User: The target is the bifunctional protein FolD from Listeria monocytogenes serovar 1/2a.

Target sequence: MGEIIDGKKLAKEIQEKVTREVAELVKEGKQPGLAVVLVGDNQASRTYVRNKQKRTEEAGMKSVLIELPENVTEEKLLSVVEELNEDKTIHGILVQLPLPEHISEEKVIDTISFDKDVDGFHPVNVGNLFIGKDSFVPCTPAGIIELIKSTGTQIEGKRAVVIGRSNIVGKPVAQLLLNENATVTIAHSRTKDLPQVAKEADILVVATGLAKFVKKDYIKPGAIVIDVGMDRDENNKLCGDVDFDDVVQEAGFITPVPGGVGPMTITMLLANTLKAAKRIWKMN

Starting minibinder: MSWSKEEIDKFIEAMKNPDAVREIYEEALEKYGDPDEAQEALIDVLSLPGQIPLGNPNAKPLEF

Model: Every structure and outcome here comes from computational prediction, with nothing measured in an assay.

User: Suppose someone puts Glu27Tyr/Lys60Pro/Phe64Ser into the binder. Would that be an upgrade for binding?

Model: The starting design can't be placed reliably on the target, so the original residues have no known partners. The prediction is a downgrade. The variant is also unplaced, leaving no contacts to explain why, and the start remains the working design.

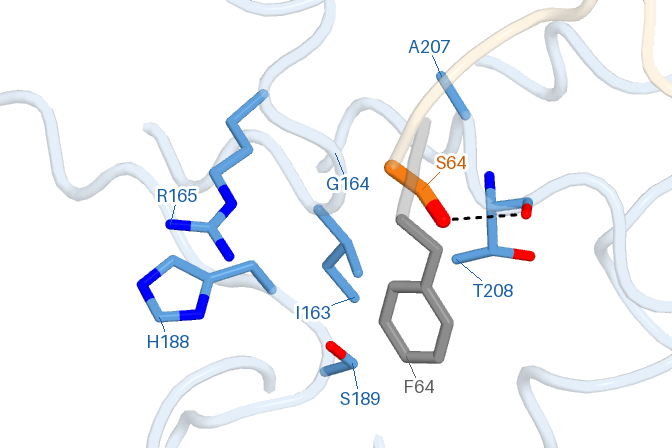
Binder Phe64Ser near target Ile163, His188 and Thr208, with the old side chain gray, the new one orange and target residues blue. Throughout, dashed lines are the polar contacts of just the one model drawn; the text follows the consensus of the predictions, so the two can differ.

User: How's binding affected by Ser47Glu/Leu54Glu/Asn56Leu, in and after the binder's third helix?

Model: It isn't, really, in the prediction. Placement stays uncertain, and the mutations aren't kept.

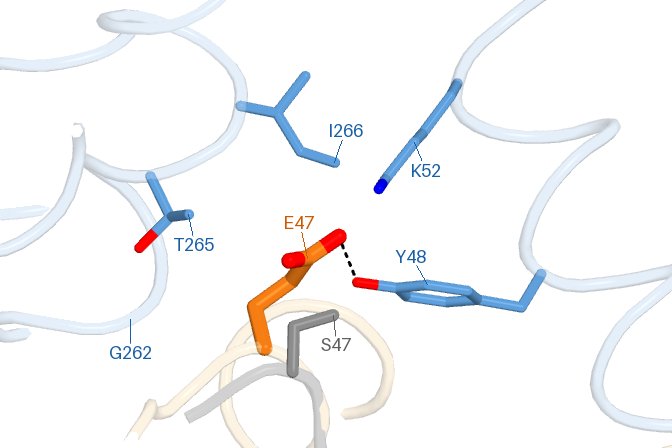
Binder Ser47Glu near target Tyr48, Lys52 and Ile266.

User: True or false: Met1Gln/Asp44Asn/Leu62Phe changes binding very little.

Model: False; predicted binding deteriorates. A third-helix charge goes and two loop residues change, but without a dependable pose the cause is unclear.

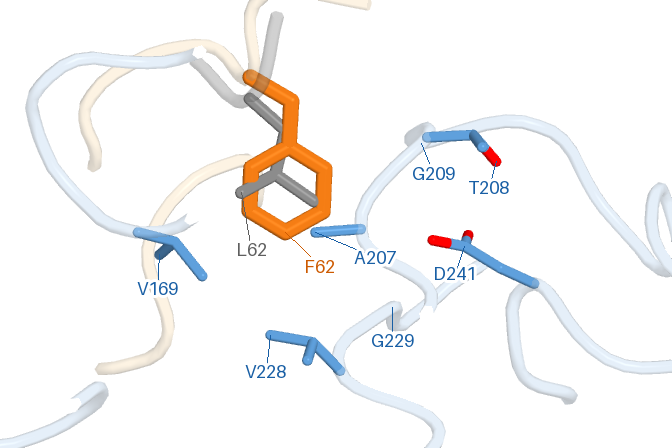
Binder Leu62Phe near target Val169, Ala207 and Val228.

User: What's the verdict on Met1Gln/Met15Tyr/Phe64Leu, all in binder loops?

Model: Unfavourable, with weaker predicted binding and again no trustworthy contacts to interpret.

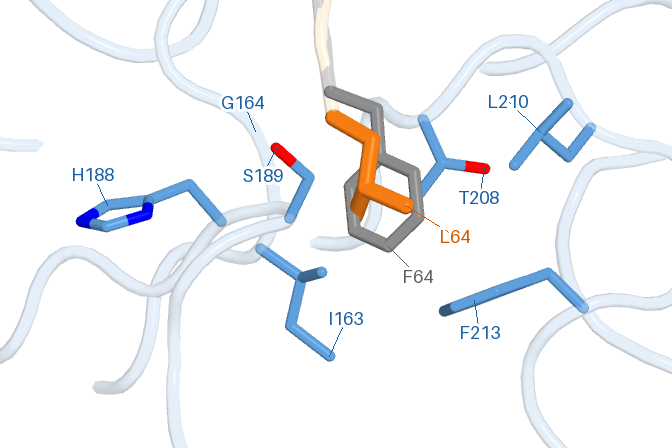
Binder Phe64Leu near target Ile163, Leu210 and Phe213.

User: Phe11Ala/Leu48Phe/Leu54Tyr removes a ring from the binder's first helix and adds two in a loop. Is it worth synthesizing for tighter binding?

Model: Probably not; predicted binding looks unchanged, and the pose is still unresolved.

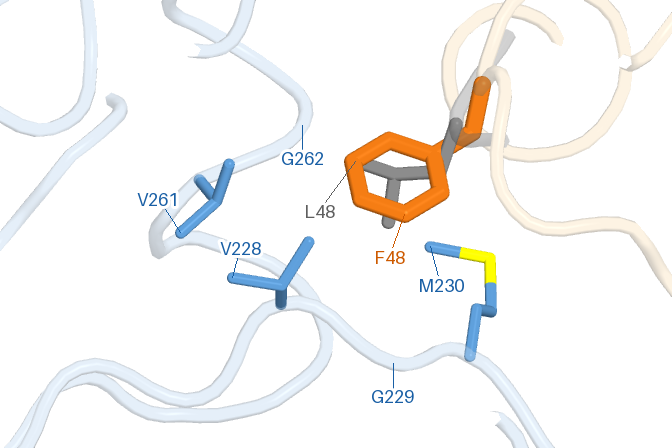
Binder Leu48Phe near target Val228, Met230 and Val261.

User: Suppose someone swaps in Met1His/Asn56Val/Asn58Leu, making two polar loop residues hydrophobic. An upgrade?

Model: No, a predicted downgrade, with no reliable structure to account for it. The working design is still the start.

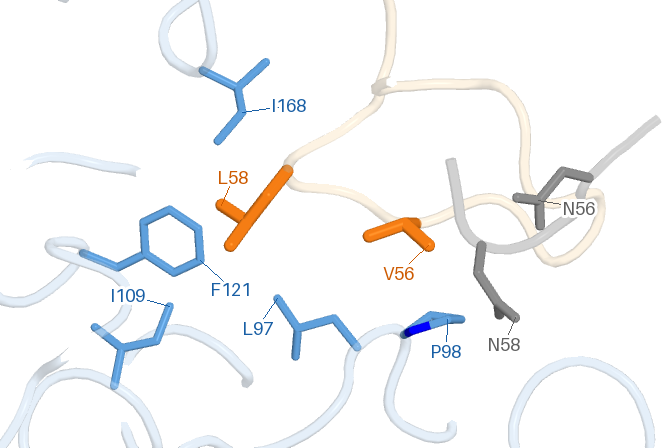
Binder Asn58Leu and Asn56Val near target Leu97, Pro98 and Phe121, with the old binder laid onto the new pose.

User: How's binding affected by Ala14Tyr/Met15His, at the end of the binder's first helix?

Model: Positively, in the prediction, and this becomes the working design. A credible pose emerges, with binder Tyr14 against target Gln43 and Ala44, and His15 grazing target Ala44 and Tyr48. The rings may help seat the helix, though neither is tested alone.

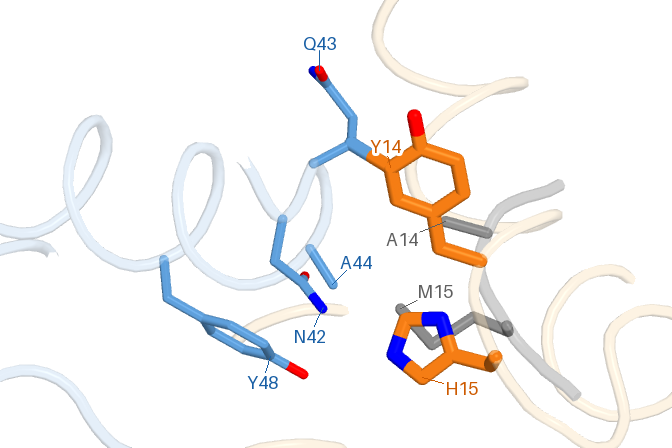
Binder Ala14Tyr and Met15His beside target Gln43, Ala44 and Tyr48.

User: Binder Asp44 rests on target Gly262 and Pro263, while binder Ala28 and Pro53 have no consistent partners. True or false: Ala28Phe/Asp44Glu/Pro53Ala changes binding very little.

Model: True, as modelled, so it isn't kept. Phe28 reaches target Pro258, Glu44 forms a salt bridge with target Arg55, and Ala53 stays clear. Binder Met1 and Tyr32 lose contact with target Arg50 and Lys8, respectively, perhaps offsetting the gains.

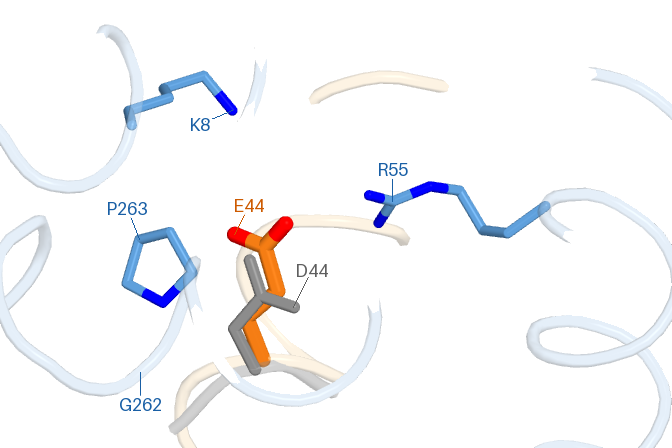
Binder Asp44Glu beside target Arg55, Gly262 and Pro263.

User: Binder Phe11 lies against target Ala44, Thr47 and Tyr48, Tyr14 against target Gln43 and Ala44, and Glu27 brushes target Leu238. What's the verdict on Phe11Asp/Tyr14Ile/Glu27Asp?

Model: Unfavourable: predicted binding weakens and the pose becomes uncertain. Putting a charge where a ring covered that largely uncharged patch is a plausible cause, though the other mutations may contribute.

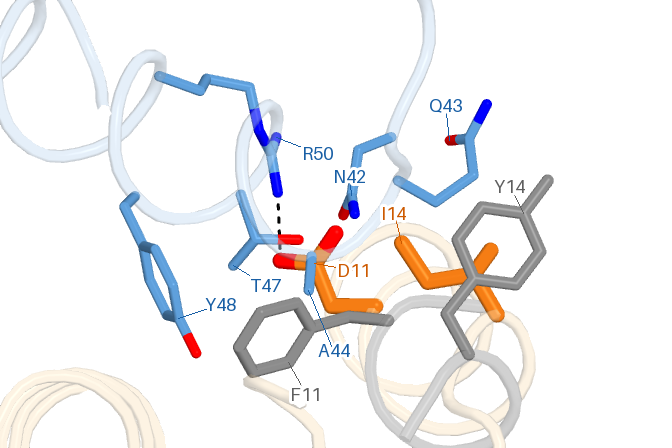
Binder Phe11Asp and Tyr14Ile near target Gln43, Ala44, Thr47 and Tyr48.

User: Binder Trp3 touches target Thr47, Arg50 and Asn51, Ala20's backbone hydrogen-bonds to target Arg232, and Asp44 meets target Gly262 and Pro263. Is Trp3Phe/Ala20Ile/Asp44Ser worth synthesizing?

Model: No, it's predicted to bind worse. Phe3 keeps the same partners with a smaller ring, Ile20 replaces the hydrogen bond with simple contact, and Ser44 loses target Pro263. Binder Ile24 also leaves target Leu238. Together these may outweigh a new salt bridge from binder Glu23 to target Lys237.

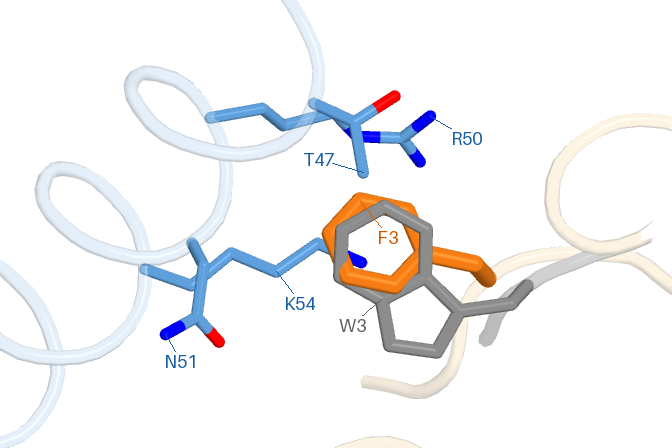
Binder Trp3Phe beside target Thr47, Arg50 and Asn51.

User: Binder Tyr14 sits on target Gln43 and Ala44, Ala28 has no regular partner, and Val45 touches target Met230, Leu238 and Pro258. Would Tyr14Ala/Ala28Phe/Val45Ala be an upgrade?

Model: Yes, a large predicted upgrade, and the new working design. Ala14 keeps both partners, so tyrosine seems dispensable there. Ala45 retains only target Met230, while Phe28 takes over target Leu238 and Pro258. Binder Glu27 also gains a hydrogen bond to target Leu238's backbone.

Phe28 appeared earlier, alongside Val45, with no net gain. Shrinking residue 45 may make room for the ring on this hydrophobic patch, but that pairing isn't isolated.

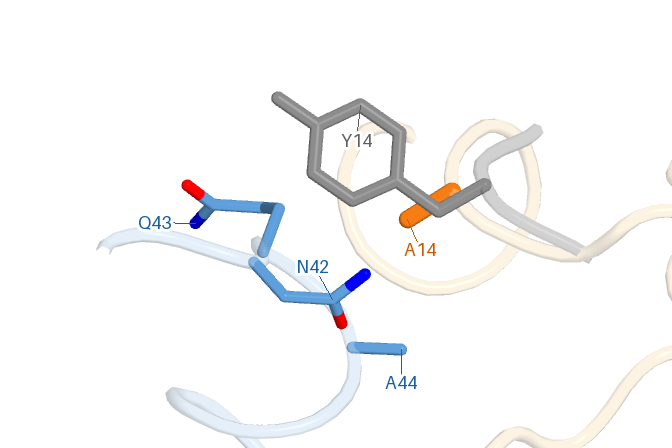
Binder Tyr14Ala beside target Asn42, Gln43 and Ala44.

User: Binder Glu37 forms a salt bridge with target Lys8, Pro57 leans on target Pro98, and Pro61 skims target Ser166 and Ile168. How's binding affected by Glu37Asp/Pro57Leu/Pro61Asp?

Model: Very negatively, in the prediction, and the binder can no longer be placed reliably. Losing two prolines may loosen its tail, and the shorter aspartate at 37 may struggle to reach the lysine.

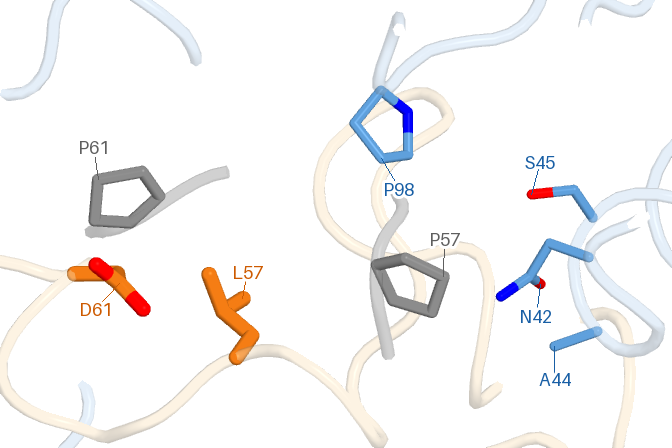
Binder Pro57Leu and Pro61Asp, with target Ala44, Ser45 and Pro98 drawn and the variant laid onto the earlier design's pose.

User: Binder Asp44 contacts target Gly262 and Pro263, Ala45 contacts target Met230, and Asn58 touches target Tyr48 while hydrogen-bonding to target Gln96. True or false: Asp44Ser/Ala45Val/Asn58Asp changes binding very little.

Model: False; predicted binding deteriorates. Ser44 and Val45 keep those partners, and Asp58 keeps the hydrogen bond but loses target Tyr48. Binder Trp3 also slips off target Arg50 and Asn51. Valine might crowd binder Phe28, though the mutations can't be separated.

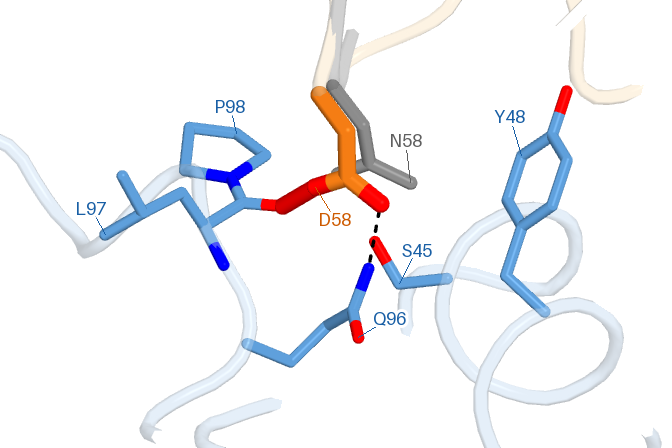
Binder Asn58Asp near target Tyr48, Gln96 and Pro98.

User: Binder Lys10 touches target Gln43, Asp44 still meets target Gly262 and Pro263, and Ile52 has no lasting target contact. What's the verdict on Lys10Glu/Asp44Glu/Ile52Ala?

Model: Favourable: predicted binding improves, making this the working design. Glu44 stays on target Pro263 and forms a salt bridge with target Arg55, while Glu10 and Ala52 make no consistent contact. Glutamate's extra reach plausibly helps, but the same bridge came with no net gain earlier, so it can't take sole credit.

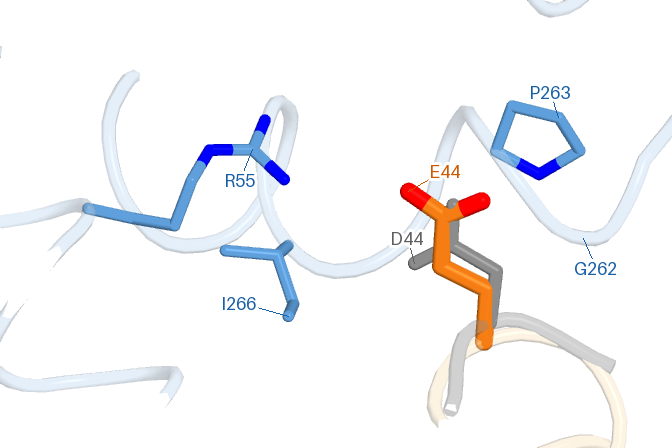
Binder Asp44Glu beside target Arg55, Pro263 and Ile266.

User: Binder Phe11 covers target Ala44, Thr47 and Tyr48, and Ala45 touches target Met230. Binder Phe64 nestles among target Ile163, His188, Ser189, Leu194, Thr208, Leu210 and Phe213, its backbone hydrogen-bonding to target Arg165 and Ser189. Is Phe11Leu/Ala45Gly/Phe64Val worth synthesizing?

Model: No, it's predicted to bind far worse. Leu11 keeps its partners and Gly45 only grazes target Met230, while Val64 retains just target Ser189 and Thr208. Underfilling that largely hydrophobic pocket is the likeliest cause, and glycine may also destabilize the third helix.

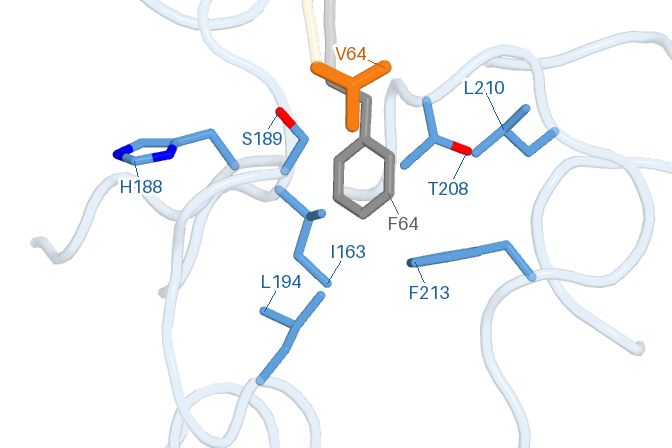
Binder Phe64Val among target Ile163, His188, Leu194, Leu210 and Phe213.

User: Binder Glu7 and Glu44 form salt bridges with target Arg50 and Arg55, respectively. Binder Glu27 touches target Lys237 and Leu238, hydrogen-bonding to the latter's backbone. Would Glu7Trp/Glu27Arg/Glu44Leu be an upgrade?

Model: No, a steep predicted downgrade. Trp7 lies against target Arg46, Thr47 and Arg50, Leu44 meets target Ile266, and Arg27 just brushes target Leu238. Both bridges and the hydrogen bond vanish, as does binder Glu23's bridge to target Arg232. Binder Glu40 picks up target Arg55, but these basic surroundings apparently suit the original acids better.

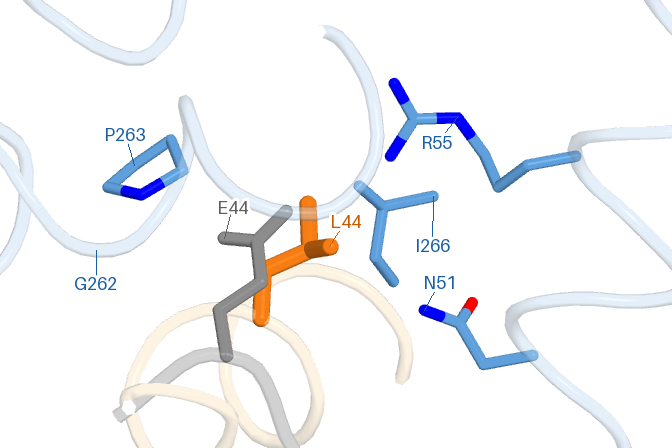
Binder Glu44Leu near target Arg55, Pro263 and Ile266.

User: Which design comes out best overall?

Model: The one carrying Lys10Glu/Met15His/Ala28Phe/Asp44Glu/Val45Ala/Ile52Ala, with a confidently modelled interface and far better predicted binding than the start.

Its sequence: MSWSKEEIDEFIEAHKNPDAVREIYEEFLEKYGDPDEAQEALIEALSLPGQAPLGNPNAKPLEF

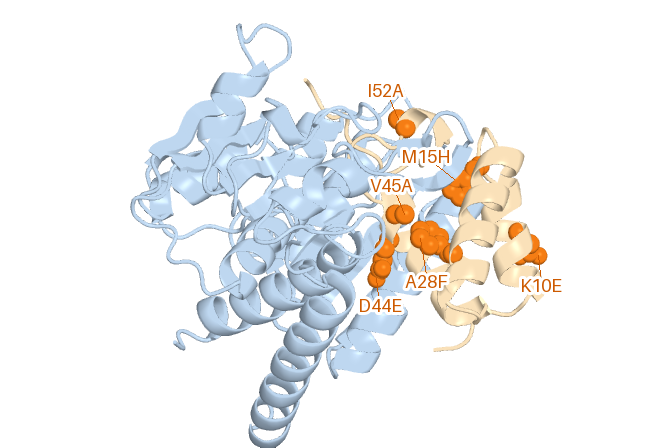
The whole final complex, with the target pale blue, the binder pale orange and side chains that differ from the start as orange spheres.

User: What does this target want from a binder?

Model: The predictions favour large hydrophobic side chains at several anchors: binder Phe64 in the pocket around target Ile163, Leu210 and Phe213, Phe28 on target Leu238 and Pro258, and Phe11 and Trp3 along the target helix bearing Thr47. Alanine suits binder position 45, beside target Met230, and suffices at 14. Binder His15 and Asn56 offer hydrogen bonds to target Tyr48.

They also favour glutamates at binder positions 7, 23, 37 and 44, facing target Arg50, Arg232, Lys8 and Arg55, and at 27 for target Leu238's backbone. They argue against shrinking Phe64, putting a charge at 11, removing those acids or replacing the tail prolines at 57 and 61. Because mutations always come in groups, each preference remains an inference.